Notebook on a nanobody against KhpA

The target was the bacterial RNA-binding protein KhpA.

Target sequence: MEALVKHLVQALVDYPEAVEVRIKESDTAVNVTVQVAGEDMGKIIGKQGRIANALRTVLKAVGARMHKKVYVEIVE

Starting nanobody, the first parent: QVQLVESGGGLVQAGGSLKVSCAASGRTLSKFITAWFRQAPGKEREFVSGITWKGNTFYADSVKGRFTISRDNTKNTVSLQMDSLKPEDTAVYYCAAQEKYSIDRGWSSDDAYWGQGTQVTVSS

Predicted structure:
């Protein structure tokens, strides 16, 4: 799942080489940390966050398949 | 734990400029991602501009090129310089700050501190 999220984000940002994804899974939850270049933060945060919407949609579907809640944190 | 107070709102003619500021007490804003939002009567609150923990800035399309966000760590303030103002910029402007940004929670009241707002009115 890390590679899927990483490739999705890399396709949508200006600095794909800065993208890192970490996933920590427990019995009830999946905690996803997405690191992007600071210059790409505006693409994720705010009302025009198309990347955030795409991530939310995909990861919500994965979480439903796994029967776990997915939490996504963005860092720079 | 953190209190935010906006100031600098007022009445200005179209084409004019105004600067609003958000002063924080309790903790330094460099530990927070901070953003400006605005809400006009009868409309939903909308994102205007943000500044990250490391100082990267970003803007809504409707204000790019006209507004500039900045942070002064010495005064513990975040400011929004608003140039080329239009009547549609009329709104109450709010600042919000939070330590972490979570896609699923956004700027919810559980994770973010919000100010009380400052009115900006742009006359034609």

Everything reported here, structures and effects alike, was computed with a structural model and not measured; it is likely, but unverified. Residues are numbered sequentially along each chain.

Trial 1 made three edits to the parent: Ile33Thr in CDR1, Thr52Ile in CDR2 and Ser102Arg in CDR3. Ile33 had only grazed the target's Met41 and Ile45. Thr52 packed against the target's Met41 and Glu76 and hydrogen-bonded to Glu76, while the Ser102 side chain hydrogen-bonded to the backbone of the target's Val72. Owing to these edits together, the complex was predicted to weaken greatly, and the parent was kept. The model no longer placed the variant reliably, so there were no new contacts to read. Isoleucine cannot make the side-chain hydrogen bond that threonine made to Glu76, which may have contributed, but the trial cannot divide the blame.

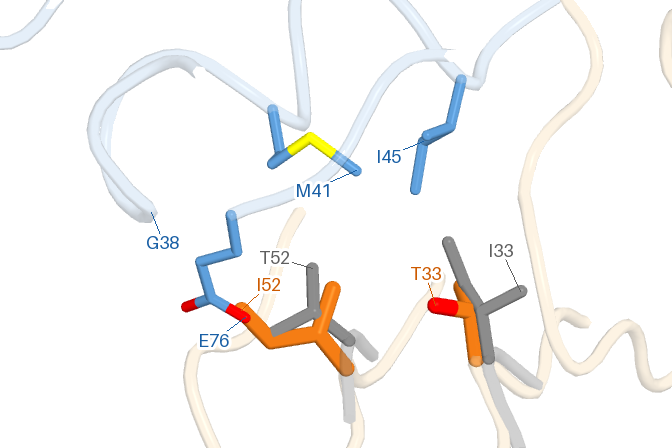
Close-up of Thr52Ile and Ile33Thr, with the old side chains in gray, the new ones in orange and the target's Gly38, Met41, Ile45 and Glu76 in blue. Dashes in these pictures mark polar contacts in a single prediction; only those that persist from model to model count as bonds in the text.

Trial 2 made one edit to the parent, Asp104Met in CDR3. The Asp104 side chain had hydrogen-bonded to the backbone of the target's Val72. With the edit in place, the binder was predicted to bind the target about as readily as before, and the parent was kept. Met104 packed against the target's Arg56 and Val72, and the binder's Ile103 picked up packing on the target's Ile44. Probably the greasy contact of methionine made up for the lost polar one.

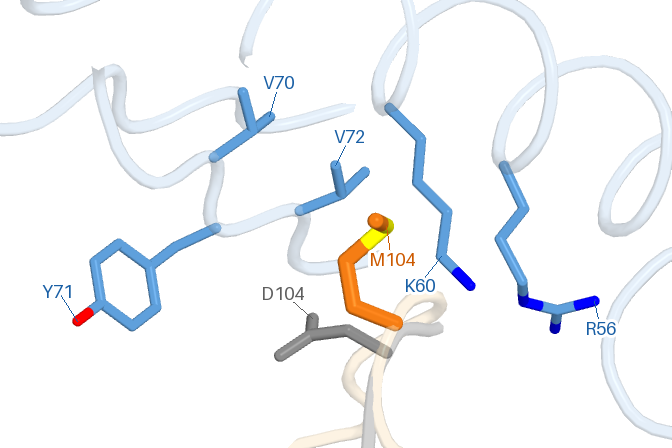
Close-up of Asp104Met beside the target's Arg56, Lys60, Val70, Tyr71 and Val72.

Trial 3 combined Ile33Ser in CDR1 with Tyr101Arg and Ile103Thr in CDR3. Ile33 had made its slight contact with the target's Met41 and Ile45. Tyr101 packed on the target's Ile45 and Ile74 and shared a backbone-to-backbone hydrogen bond with Ile74. Ile103 packed on the target's Ala52, Leu55, Arg56, Val72 and Ile74, and its backbone hydrogen-bonded to Arg56 and Val72. In the triple variant, the binder's predicted hold on the target was far weaker, and the parent was kept. No dependable arrangement of the two proteins emerged. All three edits put more polar side chains near a largely greasy surface, a likely reason for the loss, though which edit mattered most is unknown.

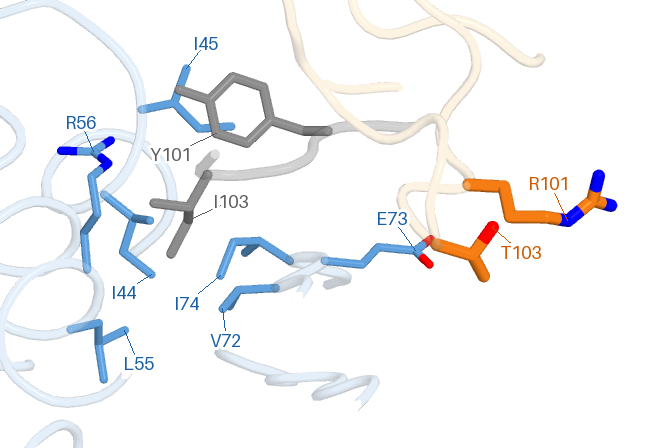
Close-up of Ile103Thr and Tyr101Arg, the variant laid onto the earlier design's pose, with the target's Ile44, Ile45, Leu55, Arg56, Val72, Glu73 and Ile74.

Trial 4 combined Asn56Gly in CDR2 with Ser102Asn and Asp104Gly in CDR3. Asn56 had packed on the target's Gly38 and hydrogen-bonded to Glu76; the side chains of Ser102 and Asp104 each hydrogen-bonded to the backbone of the target's Val72. When the three edits were modeled, the predicted strength of the complex was essentially unaffected, and the parent was kept. Gly56 only brushed the target's Gly38 and Glu76, Asn102 grazed Val72 and Glu73, and Gly104 came near Arg56. The binder's Ile103 lost its backbone hydrogen bond to Arg56, while Phe58 gained packing on Met41. Taken together, these polar side-chain contacts seemed dispensable.

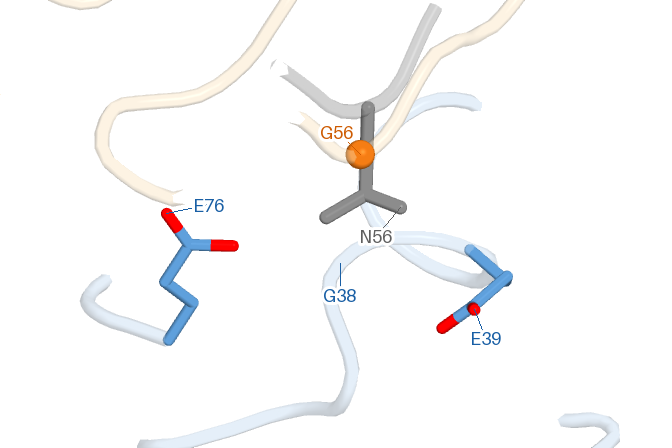
Close-up of Asn56Gly near the target's Gly38, Glu39 and Glu76.

Trial 5 made one edit, Trp53Phe in CDR2. Trp53 had packed on the target's Met41 and Glu76, with a backbone hydrogen bond to Glu76. Looking at this edit, the predicted binding verdict was unfavorable, a plain loss, and the parent was kept. Phe53 kept only a light touch on Glu76, although the binder's Tyr101 gained packing on the target's Ile44. Phenylalanine is aromatic too, but smaller, and it probably could not fill the space that tryptophan had covered.

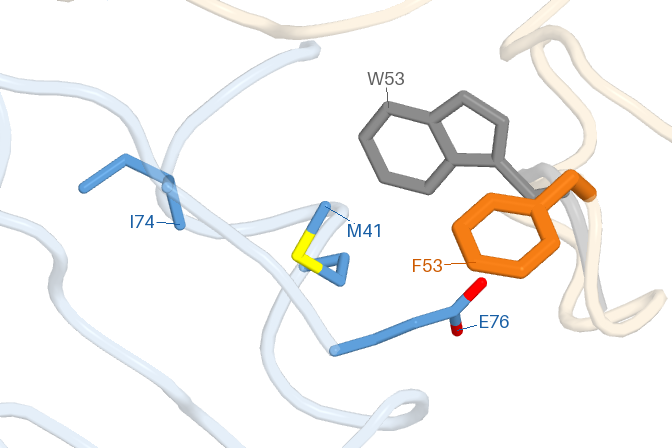
Close-up of Trp53Phe with the target's Met41, Ile74 and Glu76.

Trial 6 made one edit, Ser102Asp in CDR3. The serine side chain had hydrogen-bonded to the backbone of the target's Val72. With aspartate there, recognition of the target was predicted to continue almost unaltered, and the parent was kept. Asp102 made only slight contacts with the target's Tyr71, Val72 and Glu73. A negative charge near Glu73 might have been expected to hurt; the light contact may be why it did not.

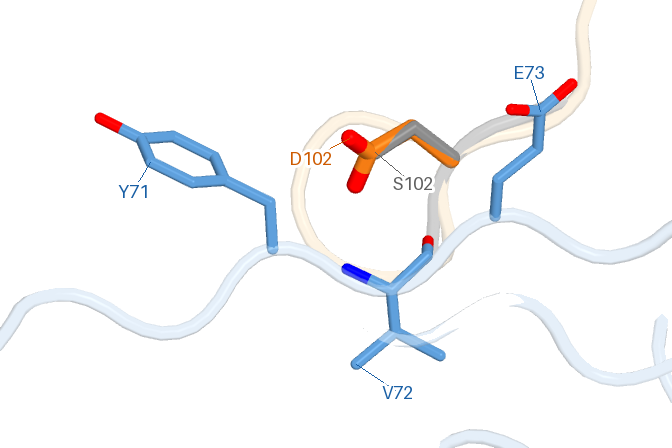
Close-up of Ser102Asp and the target's Tyr71, Val72 and Glu73.

Trial 7 made one edit, Phe58Leu in CDR2. Phe58 had packed on the target's Gly42 and Ile45. Owing to the edit, the complex was predicted to weaken, though not to collapse, and the parent was kept. Leu58 still packed on Gly42 and Ile45 and even added Met41, so the list of contacts does not explain the loss. The likelier cause is the missing aromatic ring, which offered a broader greasy face than leucine can.

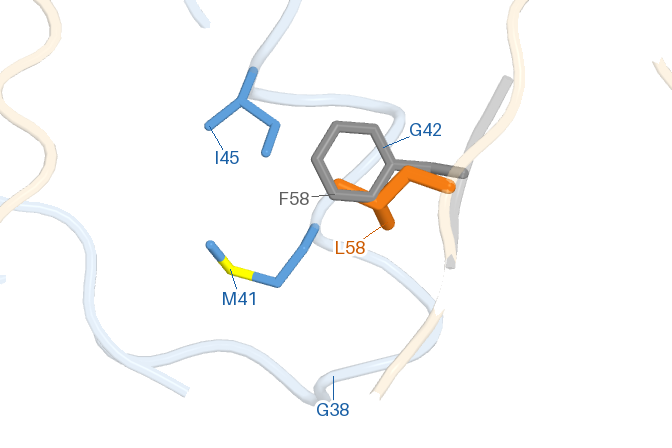
Close-up of Phe58Leu against the target's Gly38, Met41, Gly42 and Ile45.

Trial 8 made one edit, Lys54Asp in CDR2. Lys54 had packed on the target's Glu76 and hydrogen-bonded to it through its backbone. Carrying this edit, the binder was predicted to bind the target far less readily, and the parent was kept. The model gave no trustworthy placement. The probable reason is charge: the edit swapped a positive side chain for a negative one beside a negative target residue.

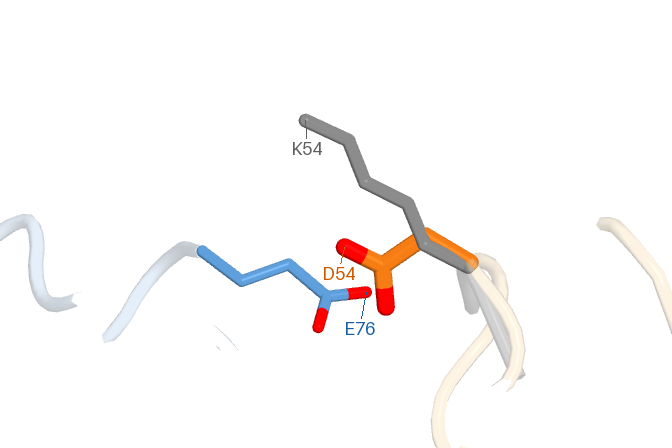
Close-up of Lys54Asp, the variant laid onto the earlier design's pose, with the target's Glu76.

Trial 9 combined Lys54Asn and Asn56Asp in CDR2 with Lys100Arg in CDR3. Lys54 had packed on the target's Glu76 and held it by a backbone hydrogen bond, Asn56 packed on Gly38 and hydrogen-bonded to Glu76, and Lys100 packed on the target's Glu73. In this variant, the binder's predicted hold on the target was far weaker, and the parent was kept. Again the binder could not be placed with confidence. The CDR2 edits removed one positive charge and added a negative one near Glu76, which likely hurt, but the three effects were not separated.

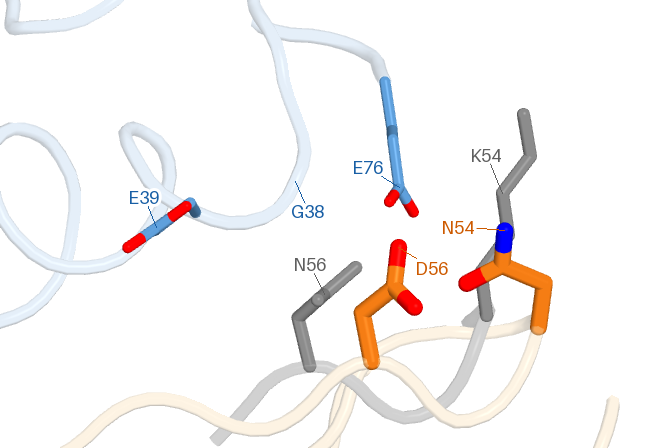
Close-up of Asn56Asp and Lys54Asn with the target's Gly38, Glu39 and Glu76.

Trial 10 made one edit, Ser102His in CDR3. As before, the serine side chain had hydrogen-bonded to the backbone of the target's Val72. When histidine was modeled there, the predicted complex was neither clearly stabilized nor destabilized, and the parent was kept. His102 packed on the target's Glu73 instead. The new contact probably offset the lost hydrogen bond.

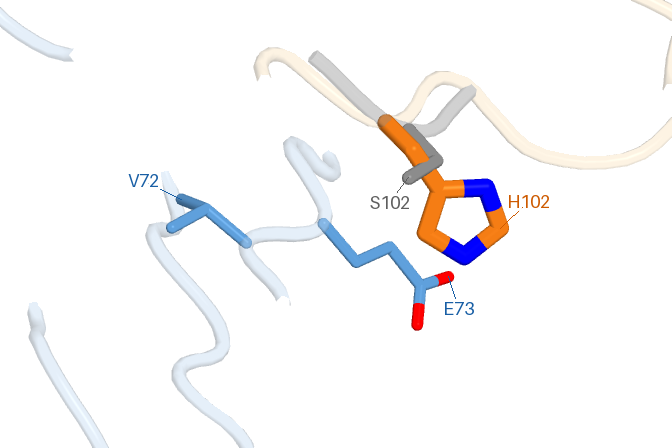
Close-up of Ser102His by the target's Val72 and Glu73.

Trial 11 combined Phe58Leu in CDR2 with Lys100Ile and Ser102Ala in CDR3. Phe58 had packed on the target's Gly42 and Ile45, Lys100 on Glu73, and the Ser102 side chain hydrogen-bonded to the backbone of Val72. Looking at the three edits together, the predicted verdict was strongly unfavorable, and the parent was kept. No reliable complex was left to inspect. Phe58Leu had already cost something alone; Lys100Ile also took away a positive charge facing the target's Glu73, a plausible further cost that this trial did not isolate.

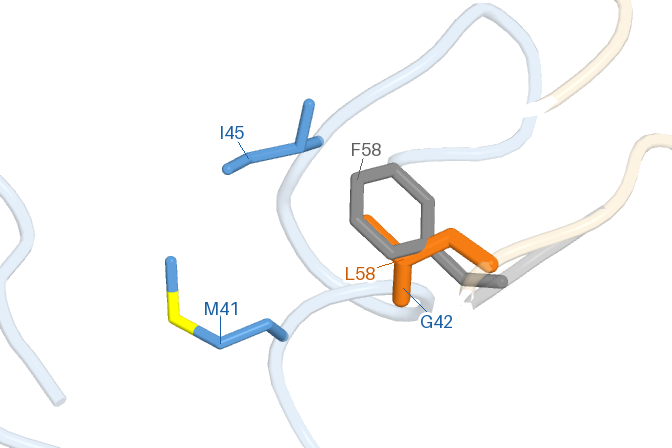
Close-up of Phe58Leu, the variant laid onto the earlier design's pose, beside the target's Met41, Gly42 and Ile45.

Trial 12 combined three CDR3 edits, Tyr101Trp, Ser102Thr and Ile103Val. Tyr101 had packed on the target's Ile45 and Ile74, with a backbone pairing to Ile74. Ser102 hydrogen-bonded to the backbone of Val72, and Ile103 packed on Ala52, Leu55, Arg56, Val72 and Ile74, with backbone hydrogen bonds to Arg56 and Val72. With all three in place, recognition of the target was predicted to continue much as before, and the parent was kept. Trp101 kept the tyrosine's contacts, Thr102 packed on Val72 and Glu73, and Val103 exchanged Ala52 for Leu59 while keeping its backbone bonds. Aromatic had replaced aromatic and aliphatic had replaced aliphatic, which probably explains the tolerance.

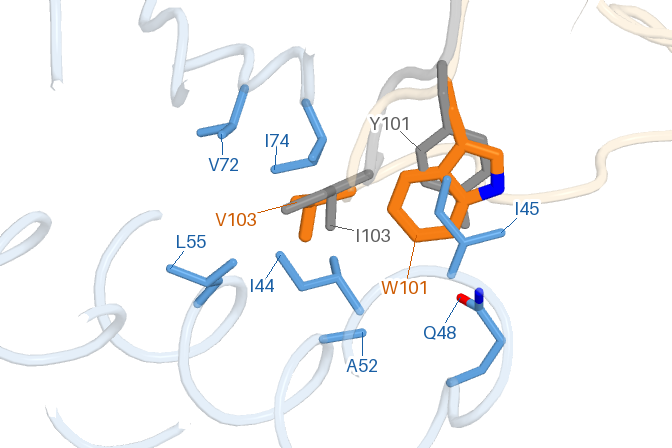
Close-up of Ile103Val and Tyr101Trp with the target's Ile44, Ile45, Gln48, Ala52, Leu55, Val72 and Ile74.

Trial 13 combined Asn56Tyr in CDR2 with Lys100Arg and Asp104Met in CDR3. Asn56 had packed on the target's Gly38 and hydrogen-bonded to Glu76, Lys100 packed on Glu73, and the Asp104 side chain hydrogen-bonded to the backbone of Val72. Owing to these edits together, the complex was predicted to strengthen, and the triple variant became the new parent. Tyr56 packed on the target's Gly38 and Glu39, Arg100 formed a salt bridge with Glu73, and Met104 packed on Arg56, Lys60, Val70 and Val72. Elsewhere, the Tyr101 side chain gained a hydrogen bond to the backbone of Ile45 and Ile103 gained packing on Ile44, while Ser102 lost its bond to Val72 and Thr52 its packing on Glu76. The added packing and opposite-charge pairing likely helped. Asp104Met had been neutral alone, so the gain may lie with the other two edits or with the combination.

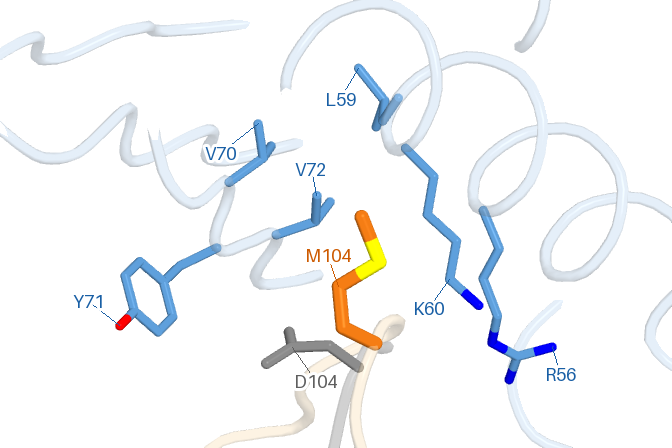
Close-up of Asp104Met with the target's Arg56, Leu59, Lys60, Val70, Tyr71 and Val72.

Trial 14 made one edit to the new parent, Ile103Asp in CDR3. Ile103 had packed on the target's Ile44, Ala52, Leu55, Arg56, Val72 and Ile74, with backbone hydrogen bonds to Arg56 and Val72. Bearing aspartate, the binder was predicted to bind the target far less readily, and the parent was kept. No dependable pose was found. A charged side chain is a poor match for so greasy a pocket, which is the likely reason.

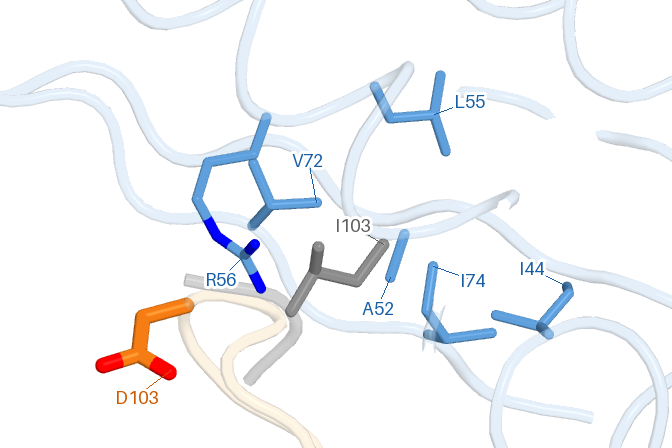
Close-up of Ile103Asp among the target's Ile44, Ala52, Leu55, Arg56, Val72 and Ile74.

Trial 15 made one edit, Met104Gln in CDR3. Met104 had packed on the target's Arg56, Lys60, Val70 and Val72. In the glutamine variant, the binder's predicted hold on the target was roughly unchanged, and the parent was kept. The Gln104 side chain hydrogen-bonded to the backbone of Val70 and Val72 and still packed on Val72. The binder's Tyr101 lost its hydrogen bond to the backbone of Ile45, and Ile103 its packing on Ile44. New polar contacts probably paid for the packing given up.

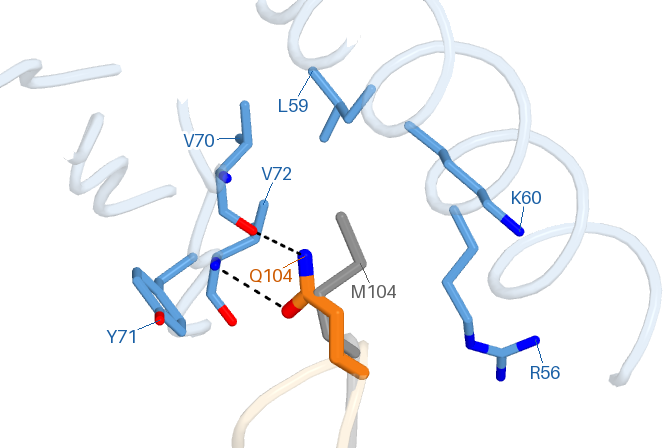
Close-up of Met104Gln near the target's Arg56, Leu59, Lys60, Val70, Tyr71 and Val72.

Trial 16 made one edit, Ile103Leu in CDR3. Ile103 had sat against the target's Ile44, Ala52, Leu55, Arg56, Val72 and Ile74, with its backbone bonded to Arg56 and Val72. When leucine was modeled there, the complex was predicted to be stabilized, and the variant became the new parent. Leu103 kept the backbone bonds and all the packing except that on Ile44, and Tyr101 lost its hydrogen bond to the backbone of Ile45. The contacts therefore do not explain the gain; leucine's different branching may simply fit the pocket better.

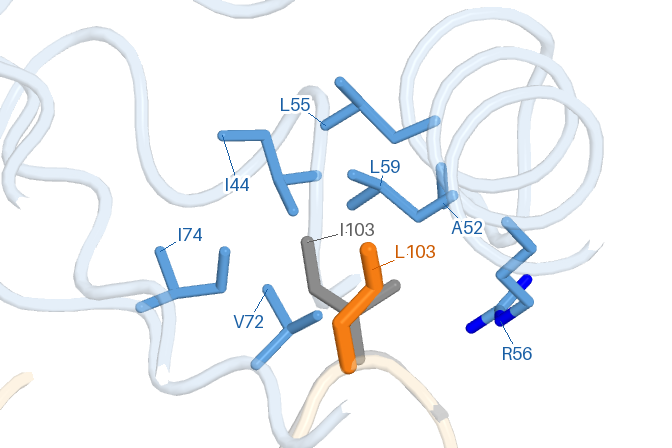
Close-up of Ile103Leu with the target's Ile44, Ala52, Leu55, Arg56, Leu59, Val72 and Ile74.

Trial 17 combined Lys54Tyr in CDR2 with Ser102Leu and Leu103Trp in CDR3. Lys54 had packed on the target's Glu76 and bonded to it through its backbone, Ser102 only skimmed Val72, and Leu103 packed on Ala52, Leu55, Arg56, Val72 and Ile74, with backbone bonds to Arg56 and Val72. Looking at this set, the predicted verdict was strongly unfavorable, and the parent was kept. The model found no settled position for the binder. Tryptophan may be too large for the space leucine filled, and the positive charge near Glu76 was lost as well, but the edits were not tested apart.

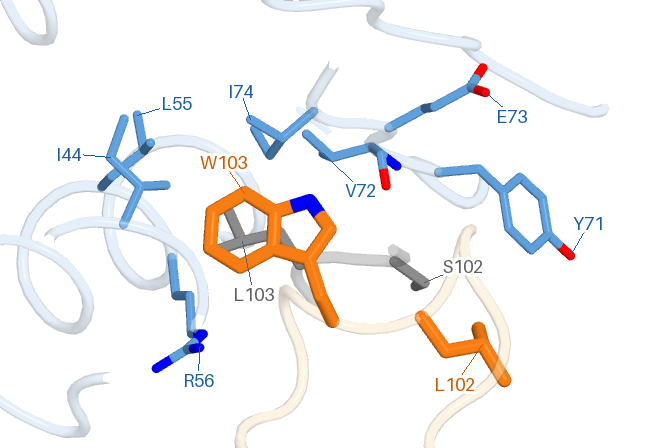
Close-up of Leu103Trp and Ser102Leu with the target's Ile44, Leu55, Arg56, Tyr71, Val72, Glu73 and Ile74.

Trial 18 combined Lys54His in CDR2 with Tyr101Phe and Ser102Arg in CDR3. Lys54 had packed on the target's Glu76 with a backbone hydrogen bond, Tyr101 packed on Ile45 and Ile74 and paired with Ile74 through the backbone, and Ser102 lightly touched Val72. With these edits, recognition of the target was predicted to continue about as before, and the parent was kept. His54 retained the lysine's contacts and added a side-chain hydrogen bond to Glu76, Phe101 kept every contact of the tyrosine, and Arg102 grazed Val72 and Glu73. The edits probably preserved what mattered: a polar partner for Glu76 and an aromatic ring at 101.

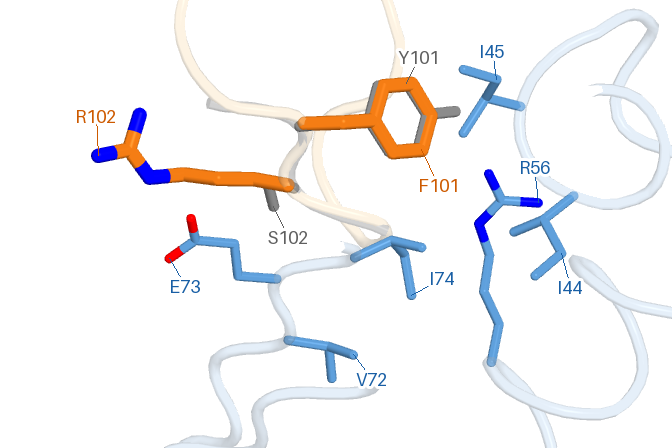
Close-up of Tyr101Phe and Ser102Arg with the target's Ile44, Ile45, Arg56, Val72, Glu73 and Ile74.

The best design was therefore the parent from trial 16, which carries Asn56Tyr, Lys100Arg, Ile103Leu and Asp104Met. It was predicted to bind far more strongly than the starting nanobody, with moderate confidence in its modelled interface.

Final nanobody: QVQLVESGGGLVQAGGSLKVSCAASGRTLSKFITAWFRQAPGKEREFVSGITWKGYTFYADSVKGRFTISRDNTKNTVSLQMDSLKPEDTAVYYCAAQERYSLMRGWSSDDAYWGQGTQVTVSS

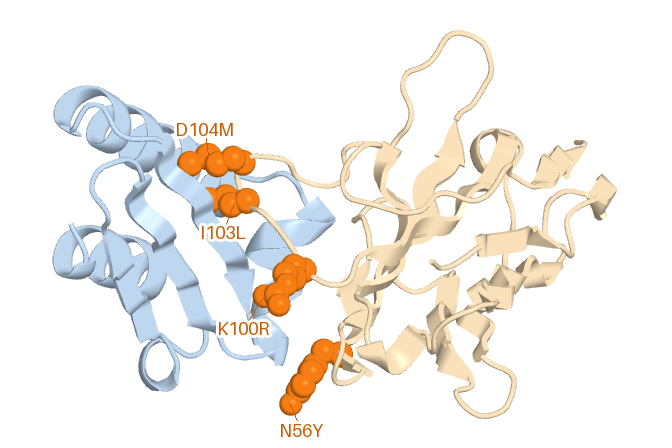
The whole final complex, with the target in pale blue, the binder in pale orange and the side chains that differ from the start as orange spheres.

For this target, the predictions favor a greasy CDR3 tip held between the target's helices and its edge strand. Position 103 carries much of the interface and wants a mid-sized aliphatic side chain: leucine was best, isoleucine served, and valine was tolerated among other edits. Aspartate there was very costly, and the sets containing threonine or tryptophan also failed. Position 101 favors an aromatic residue against the target's Ile45 and Ile74; tyrosine, tryptophan and phenylalanine all appeared in designs that held up.

In CDR2, the predictions favor keeping Trp53 and Phe58, since smaller replacements cost binding. Near the target's Glu76, position 54 suits lysine, and histidine was tolerated in combination; a negative charge should be avoided. Tyrosine at 56 and arginine at 100, facing the target's Glu73, came with a gain, but neither was tested alone. Position 104 is forgiving, accepting aspartate, methionine or glutamine. Position 102 is more forgiving still: asparagine, aspartate, histidine, threonine and arginine all appeared without clear loss, so its hydrogen bond to Val72 seems expendable. Ile33 and Thr52 were changed only within sets that failed, so leaving them alone is the cautious choice, not a proven need.